Client: The target is the flagellar protein FliT, from unclassified Zetaproteobacteria: MNNLSFEQQLKRCQDALDTFNQCIRKRNWARLEVNGNAINREMKQLQLLFAKAPDLDVEMQNRMRYLEIKFRRVQRQLAAQMGAVQEDLVMLERGIRRADTIRATLHG

My starting design is this 66-residue minibinder: MRITEEEVREEFSRDIEEFEKFAKVLDDDDRAIVESLIKALKQFLEAARPLIELRELFEEEEEEEE

In silico complex, binder last:
């Protein structure tokens, strides 16, 4: 059961990252904070489960490696969106485009 | 390439400062977006630490060999 719990927790982490990334791509800002909280919570739980059963077989090591790769992809996606939002905010501040157009892009 | 706490923190620290400045002068709806991004980013940064610590423990065991 503990090995199954760790595997299940890995899946929850992956799912949380996927959901967060989907929120980024769709600019679903209303759900972004909740899903960010979910990522943090699931990762902390993963660490707790590892502390109780620190023996990772090869399959779990590969899943951990995949989780880190996915985390890095989401990190890059988030950074790209922050840059895009920053550009929108600068344009809004400088009045380069109509405020309604900028806000529509910002809000998705 | 590996995630390091320094790189993750450094990559986003300027973004957080810039967004906090923008948030202070934005309308409520626009500010809510920026605040959501800041909060989500902070939670995402917090999540990096468990991953980094787990990786370090894994690598530490490989080096020691029994």
């Amino acid at each position: 059961m503990n090995n199954l719990s760790f595997e299940q927790q890995l899946k929850r982490c992956q799912d949380a990252l996927d959901t967060f990334n989907q929120c980024i791509r769709k600019r679903n800002w209303a759900r972004l904070e909740v899903n960010g909280n979910a990522i943090n919570r699931e990762m902390k739980q993963l660490q707790l489960l590892f502390a109780k059963a620190p023996d990772l077989d090869v399959e779990m090591q590969n899943r951990m490696r995949y989780l880190e790769i996915k985390f890095r992809r989401v990190q890059r996606q988030l950074a790209a969106q922050m840059g895009a939002v920053q550009e929108d905010l600068v344009m809004l501040e400088r009045g380069i485009r109509r405020a309604d157009t900028i806000r529509a892009t910002l809000h998705g | 390439m590996r995630i390091t706490e320094e790189e993750v923190r450094e990559e986003f620290s300027r973004d957080i400062e810039e967004f906090e400045k923008f948030a202070k002068v934005l309308d409520d709806d626009d500010r809510a977006i920026v605040e959501s991004l800041i909060k989500a980013l902070k939670q995402f940064l917090e999540a990096a630490r468990p991953l980094i610590e787990l990786r370090e423990l894994f690598e530490e065991e490989e080096e020691e060999e029994e």

Where does it sit?

Consultant: Its two helices lie against a largely helical FliT surface. Target residues F20, W29, M43, F50, F71, L78, M82 and L89 offer hydrophobic patches, with charged E33, E68 and R103 alongside. Every structure and binding outcome here is predicted, not measured.

Client: Is the binder mutant D30->K likely to gain or lose affinity?

Consultant: Likely to lose a great deal. In helix 2, D30 forms a salt bridge with target R103 and a hydrogen bond with H107. Lysine gives up both and lies against target L89 and L92 instead, plausibly repelled by the arginine. The starting design remains the current lead.

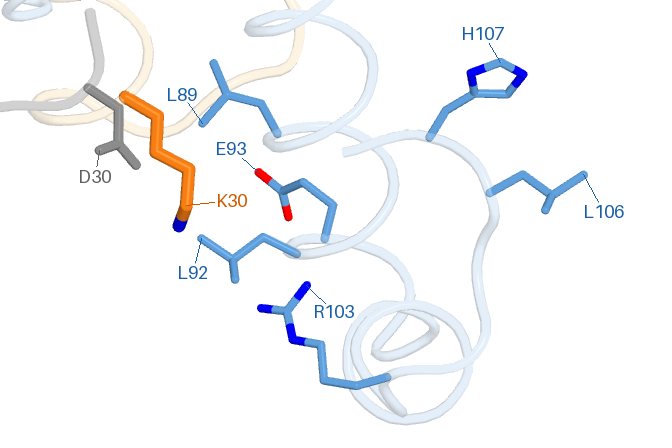
D30->K near target R103, H107, L89 and L92, with the old side chain gray, the new one orange and target residues blue. Only one of the repeated predictions is pictured each time, with dashes for its possible hydrogen bonds; some don't hold up in repeat predictions, and the text doesn't count them.

Client: I'm considering ordering D15->Q. Does it bind better or worse?

Consultant: Better, by prediction, so it becomes the current lead. Both side chains rest on target M82 from helix 1, and binder F12 gains contact with target L78. A neutral amide may suit the methionine better than a charge does, though the contacts explain little.

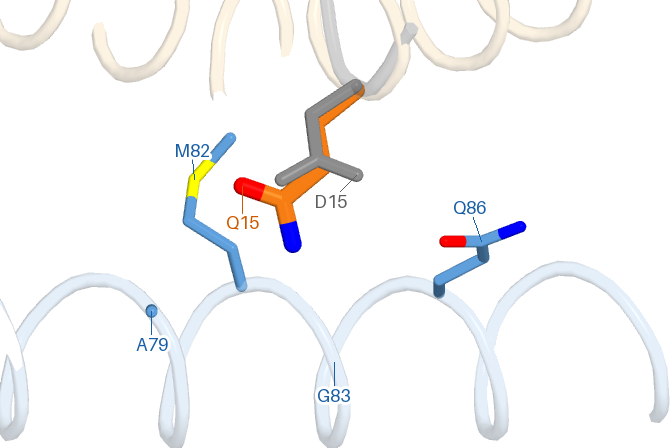
D15->Q near target A79, M82 and Q86.

Client: What's the effect of adding P50->T/E62->Y?

Consultant: Positive, and strongly so in the prediction. Both sit in helix 2. T50 keeps proline's contacts with target M43, K44 and Q47. Position 62 trades a salt bridge with target R65 for ring packing against F50, L56 and Q61, plus hydrogen bonds to the loop backbone at P54 and L56. That looks like a new anchor, but removing proline may also ease the helix, so neither mutation gets sole credit. Both join Q15 in the current lead.

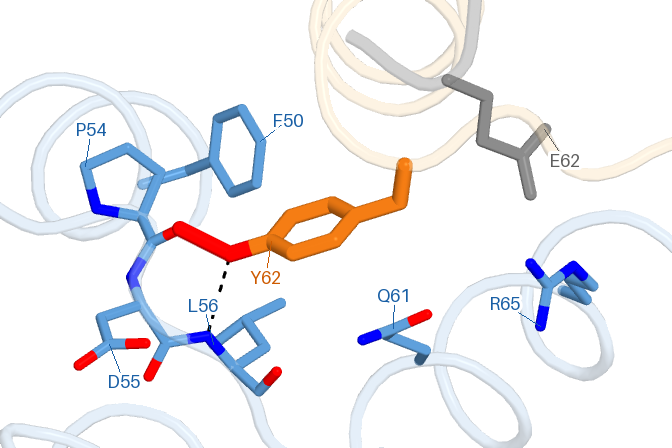
E62->Y near target F50, P54, L56, Q61 and R65.

Client: Imagine the current lead with only D30->N/R55->Q changed. How would affinity compare?

Consultant: Lower, as modelled. N30 leaves target R103, L106 and H107 for L92. Farther along helix 2, Q55 still touches target E68 but cannot keep arginine's salt bridge. Either lost charge pair could matter, though the earlier lysine mutant makes position 30 a suspect.

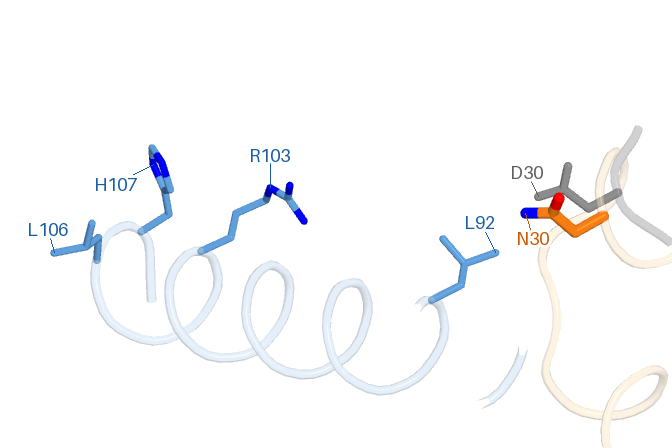
D30->N near target L92, R103, L106 and H107.

Client: Up, down or flat after A40->I/Q43->L?

Consultant: Flat, in the prediction. In mid-helix 2, I40 keeps alanine's contacts with target L32 and E33 and reaches F20, W29 and M82. L43 stays against target G36 and N37, but can hydrogen-bond to N40 only through its backbone. The extra hydrophobic contact brings no net gain, so the current lead stands.

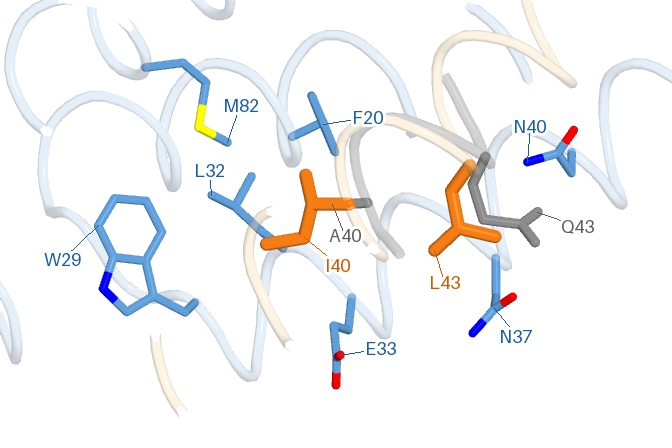
A40->I/Q43->L near target F20, W29, L32, E33, N37, N40 and M82.

Client: Would I3->M/K39->R gain or lose affinity?

Consultant: Likely neither. In the N-terminal loop, M3 preserves isoleucine's packing on target E68, F71 and R72 and its backbone hydrogen bond to E68. In helix 2, R39 forms a salt bridge with target E33, which lysine only touches. These conservative swaps leave the current lead in place.

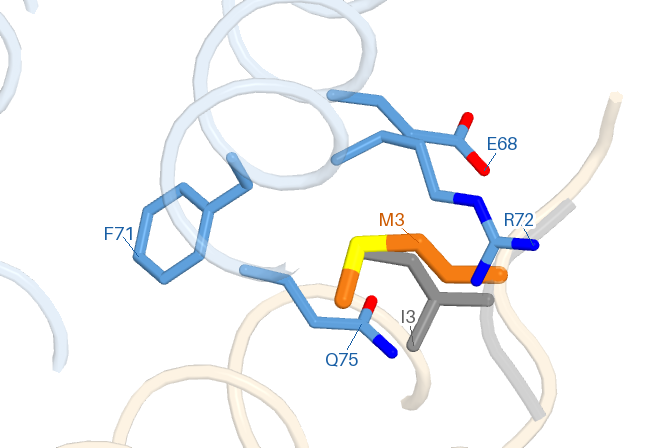
I3->M near target E68, F71 and R72.

Client: Should I expect better or worse binding from F44->L?

Consultant: Worse; predicted binding drops. The F44 ring projects from helix 2 into a pocket of target F20, I39, F71, V74, Q75 and L78. Leucine no longer reaches I39 or V74, and binder F12 loses target L78 and A79. The pocket seems to need the ring's bulk as well as its hydrophobicity.

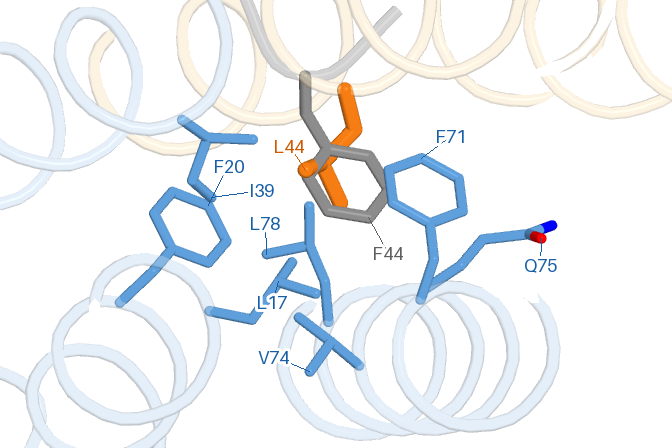
F44->L near target F20, I39, F71, V74, Q75 and L78.

Client: What's the verdict on E46->K?

Consultant: Neutral, as computed. From helix 2, E46 touches target N40 and pairs with K44, whereas lysine just grazes N40. Binder E63 picks up a salt bridge with target R65. Either that compensates or the original pair contributes little, and E46 stays.

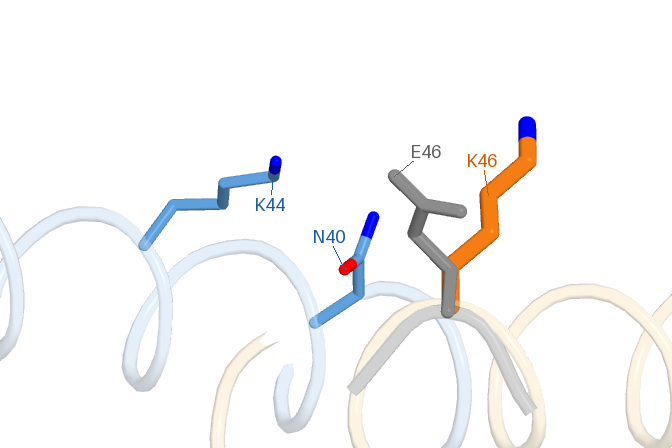
E46->K near target N40 and K44.

Client: Suppose the only difference is L51->F. How does affinity compare?

Consultant: The predicted affinity is comparable. L51, in helix 2, packs against target M43, L67, E68 and F71. Phenylalanine adds M64, but contacts slip elsewhere, including binder F44 with target I39. There seems to be room for a ring but no reward, so L51 stays.

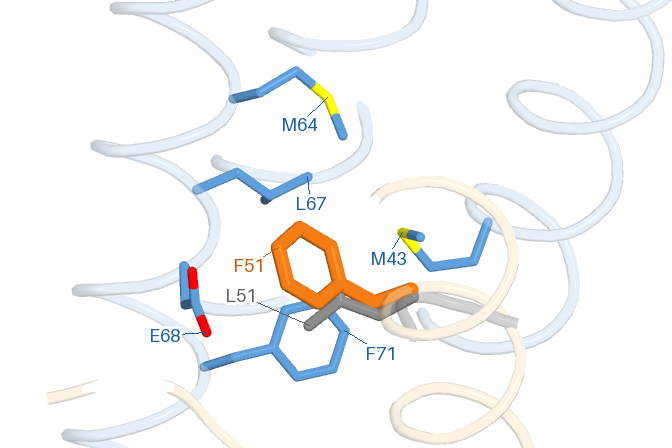
L51->F near target M43, M64, L67, E68 and F71.

Client: Binding after E11->M/R55->H: up, down or flat?

Consultant: Predicted flat, so neither is kept. In helix 1, position 11 shifts from target A79 to Q75. H55 touches target M64 and E68 without arginine's salt bridge, while binder R2 takes up pairing with E68. The bridge from position 55 thus looks dispensable, at least with a stand-in.

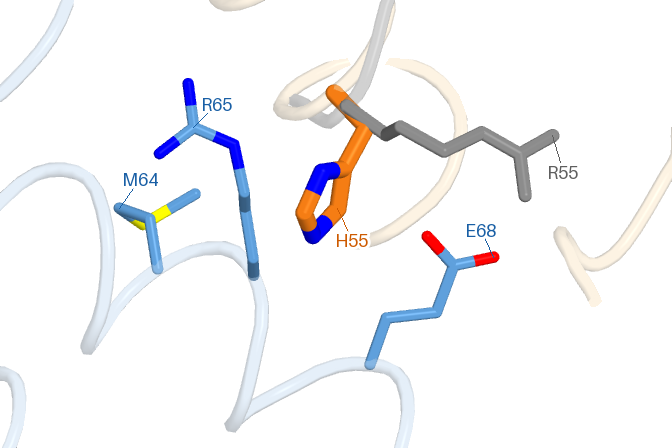
R55->H near target M64 and E68.

Client: Is L51->F/E53->D likely to gain affinity or lose it?

Consultant: Affinity probably holds. F51 again adds target M64. Nearby in helix 2, the shorter D53 loses glutamate's hydrogen bond to target Q47 and hardly reaches it. Since L51->F alone is predicted neutral, that bond appears to matter little. The current lead is unchanged.

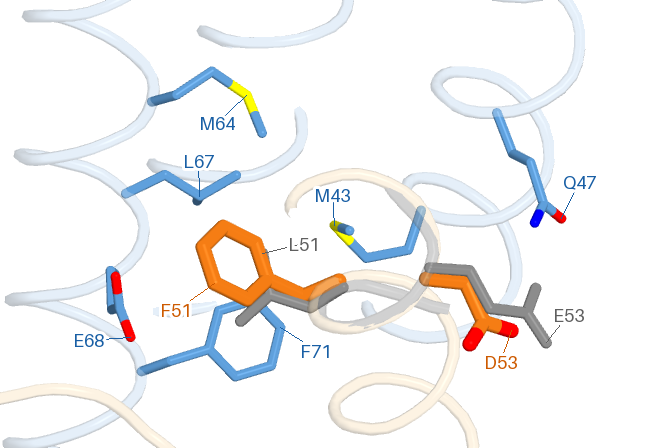
L51->F/E53->D near target M43, Q47, M64, L67 and F71.

Client: If I order M1->E/E18->D, do I get a better or worse binder?

Consultant: About the same, by prediction. At the N-terminus, E1 loses methionine's backbone hydrogen bond to target R72 and only brushes R72 and R76. In helix 1, D18 hydrogen-bonds to target Q86, which E18 scarcely meets. These changes may be minor or may cancel, and neither carries forward.

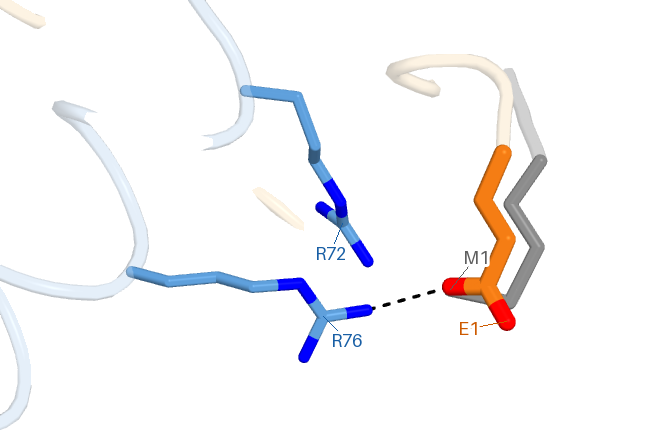
M1->E near target R72 and R76.

Client: And R2->E/Q43->L?

Consultant: Negative, as modelled. In the N-terminal loop, either residue at position 2 only skims target E68 and R72. L43 again replaces a side-chain hydrogen bond to target N40 with a backbone one, and binder Y62 loses its bond to target P54. Glutamate may sit poorly near E68, or I40 may have masked a cost of L43 earlier. The contacts don't settle it.

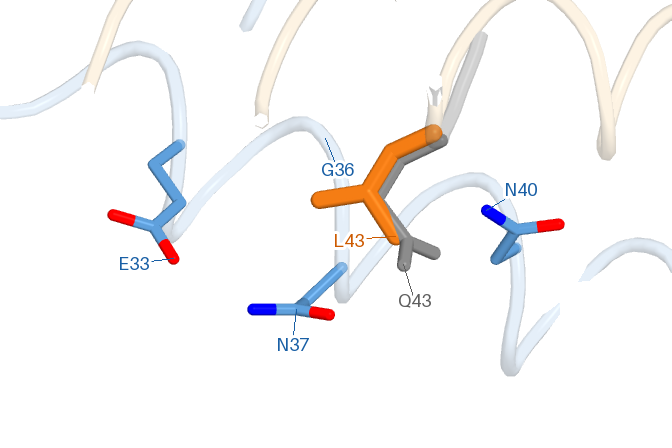
Q43->L near target G36, N37 and N40.

Client: Picture the current lead with E18->D/L37->Q. Where would its affinity fall relative to that lead?

Consultant: Much lower, the prediction says. D18 has no lasting target contact here. In helix 2, Q37 touches target W29 and M82 just as leucine does, but puts a polar amide against hydrophobic side chains. Burying it is the likelier cost, since E18->D is tolerated alongside M1->E, though L37->Q is not tested alone.

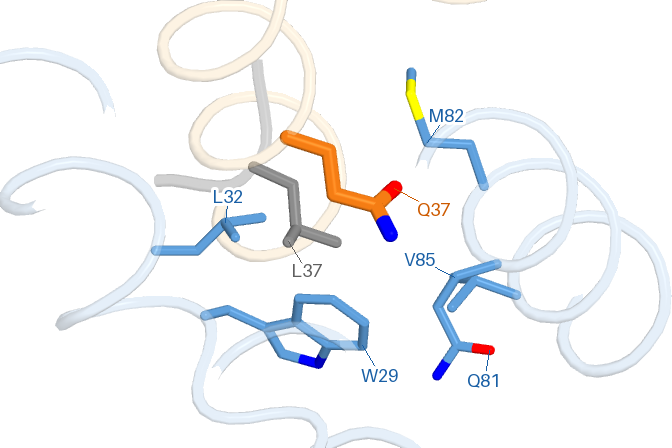
L37->Q near target W29, L32, M82 and V85.

Client: Does D29->S/L51->H send binding up, down or nowhere?

Consultant: Predicted binding stays flat. At the start of helix 2, aspartate and serine alike make only glancing contact with target H107. H51 loses target M43 but keeps L67, E68 and F71. Position 51 apparently accepts even a fairly polar ring, though the current lead keeps both original residues.

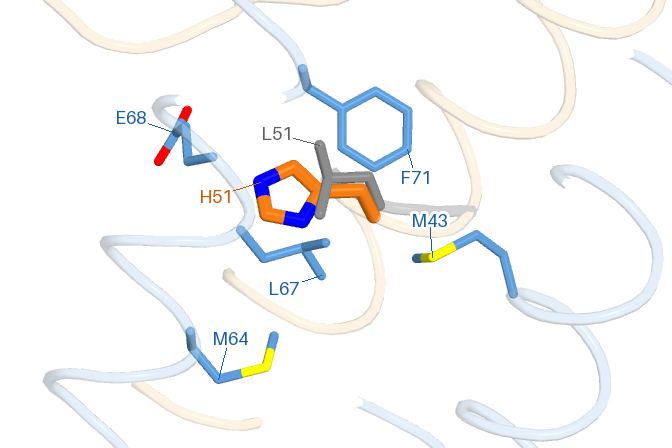
L51->H near target M43, L67, E68 and F71.

Client: Would you expect F19->E to gain or lose affinity?

Consultant: A large loss is expected. F19, in helix 1, covers target M82, V85, Q86 and L89. Glutamate retains only M82, and binder E11, F12 and Q15 all lose hold of target A79. A charge on this hydrophobic patch probably loosens the helix's packing against FliT.

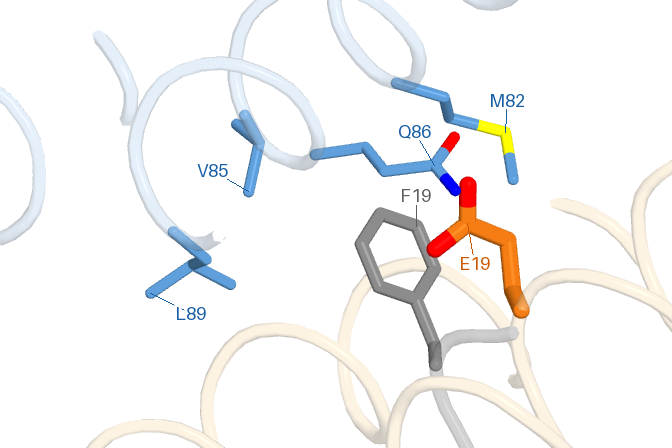
F19->E near target M82, V85, Q86 and L89.

Client: Which design comes out best overall?

Consultant: The one carrying D15->Q/P50->T/E62->Y, predicted to bind far better than the start, with a confidently modelled interface: MRITEEEVREEFSRQIEEFEKFAKVLDDDDRAIVESLIKALKQFLEAARTLIELRELFEEEYEEEE

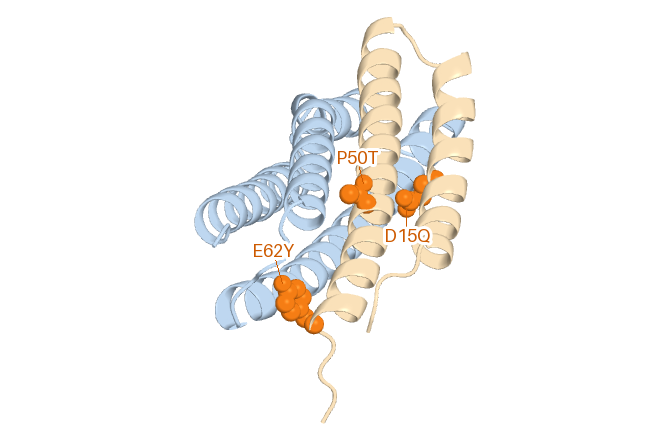
The final complex, with the target pale blue, the binder pale orange and side chains that differ from the start as orange spheres.

Client: So what does this target want from a binder?

Consultant: The predictions favor a hydrophobic core: binder F44 filling the pocket around target F20 and F71, F19 covering target M82 through L89, and probably L37 against target W29. They also favor aspartate at binder position 30, facing target R103 and H107. Glutamine beats aspartate at 15, where it bonds to the backbone of target A79 in the final model. Threonine at 50 and tyrosine at 62 help as a pair, with the tyrosine reaching the target's P54 to L56 loop.

Binder positions 46, 51 and 53 look forgiving, and added bulk at 40 or 51 shows no predicted benefit. The changes to avoid are a positive charge at 30, a charge at 19, shrinking the ring at 44 and, most likely, a polar side chain at 37. The pairs D30->N/R55->Q and R2->E/Q43->L are also disfavored.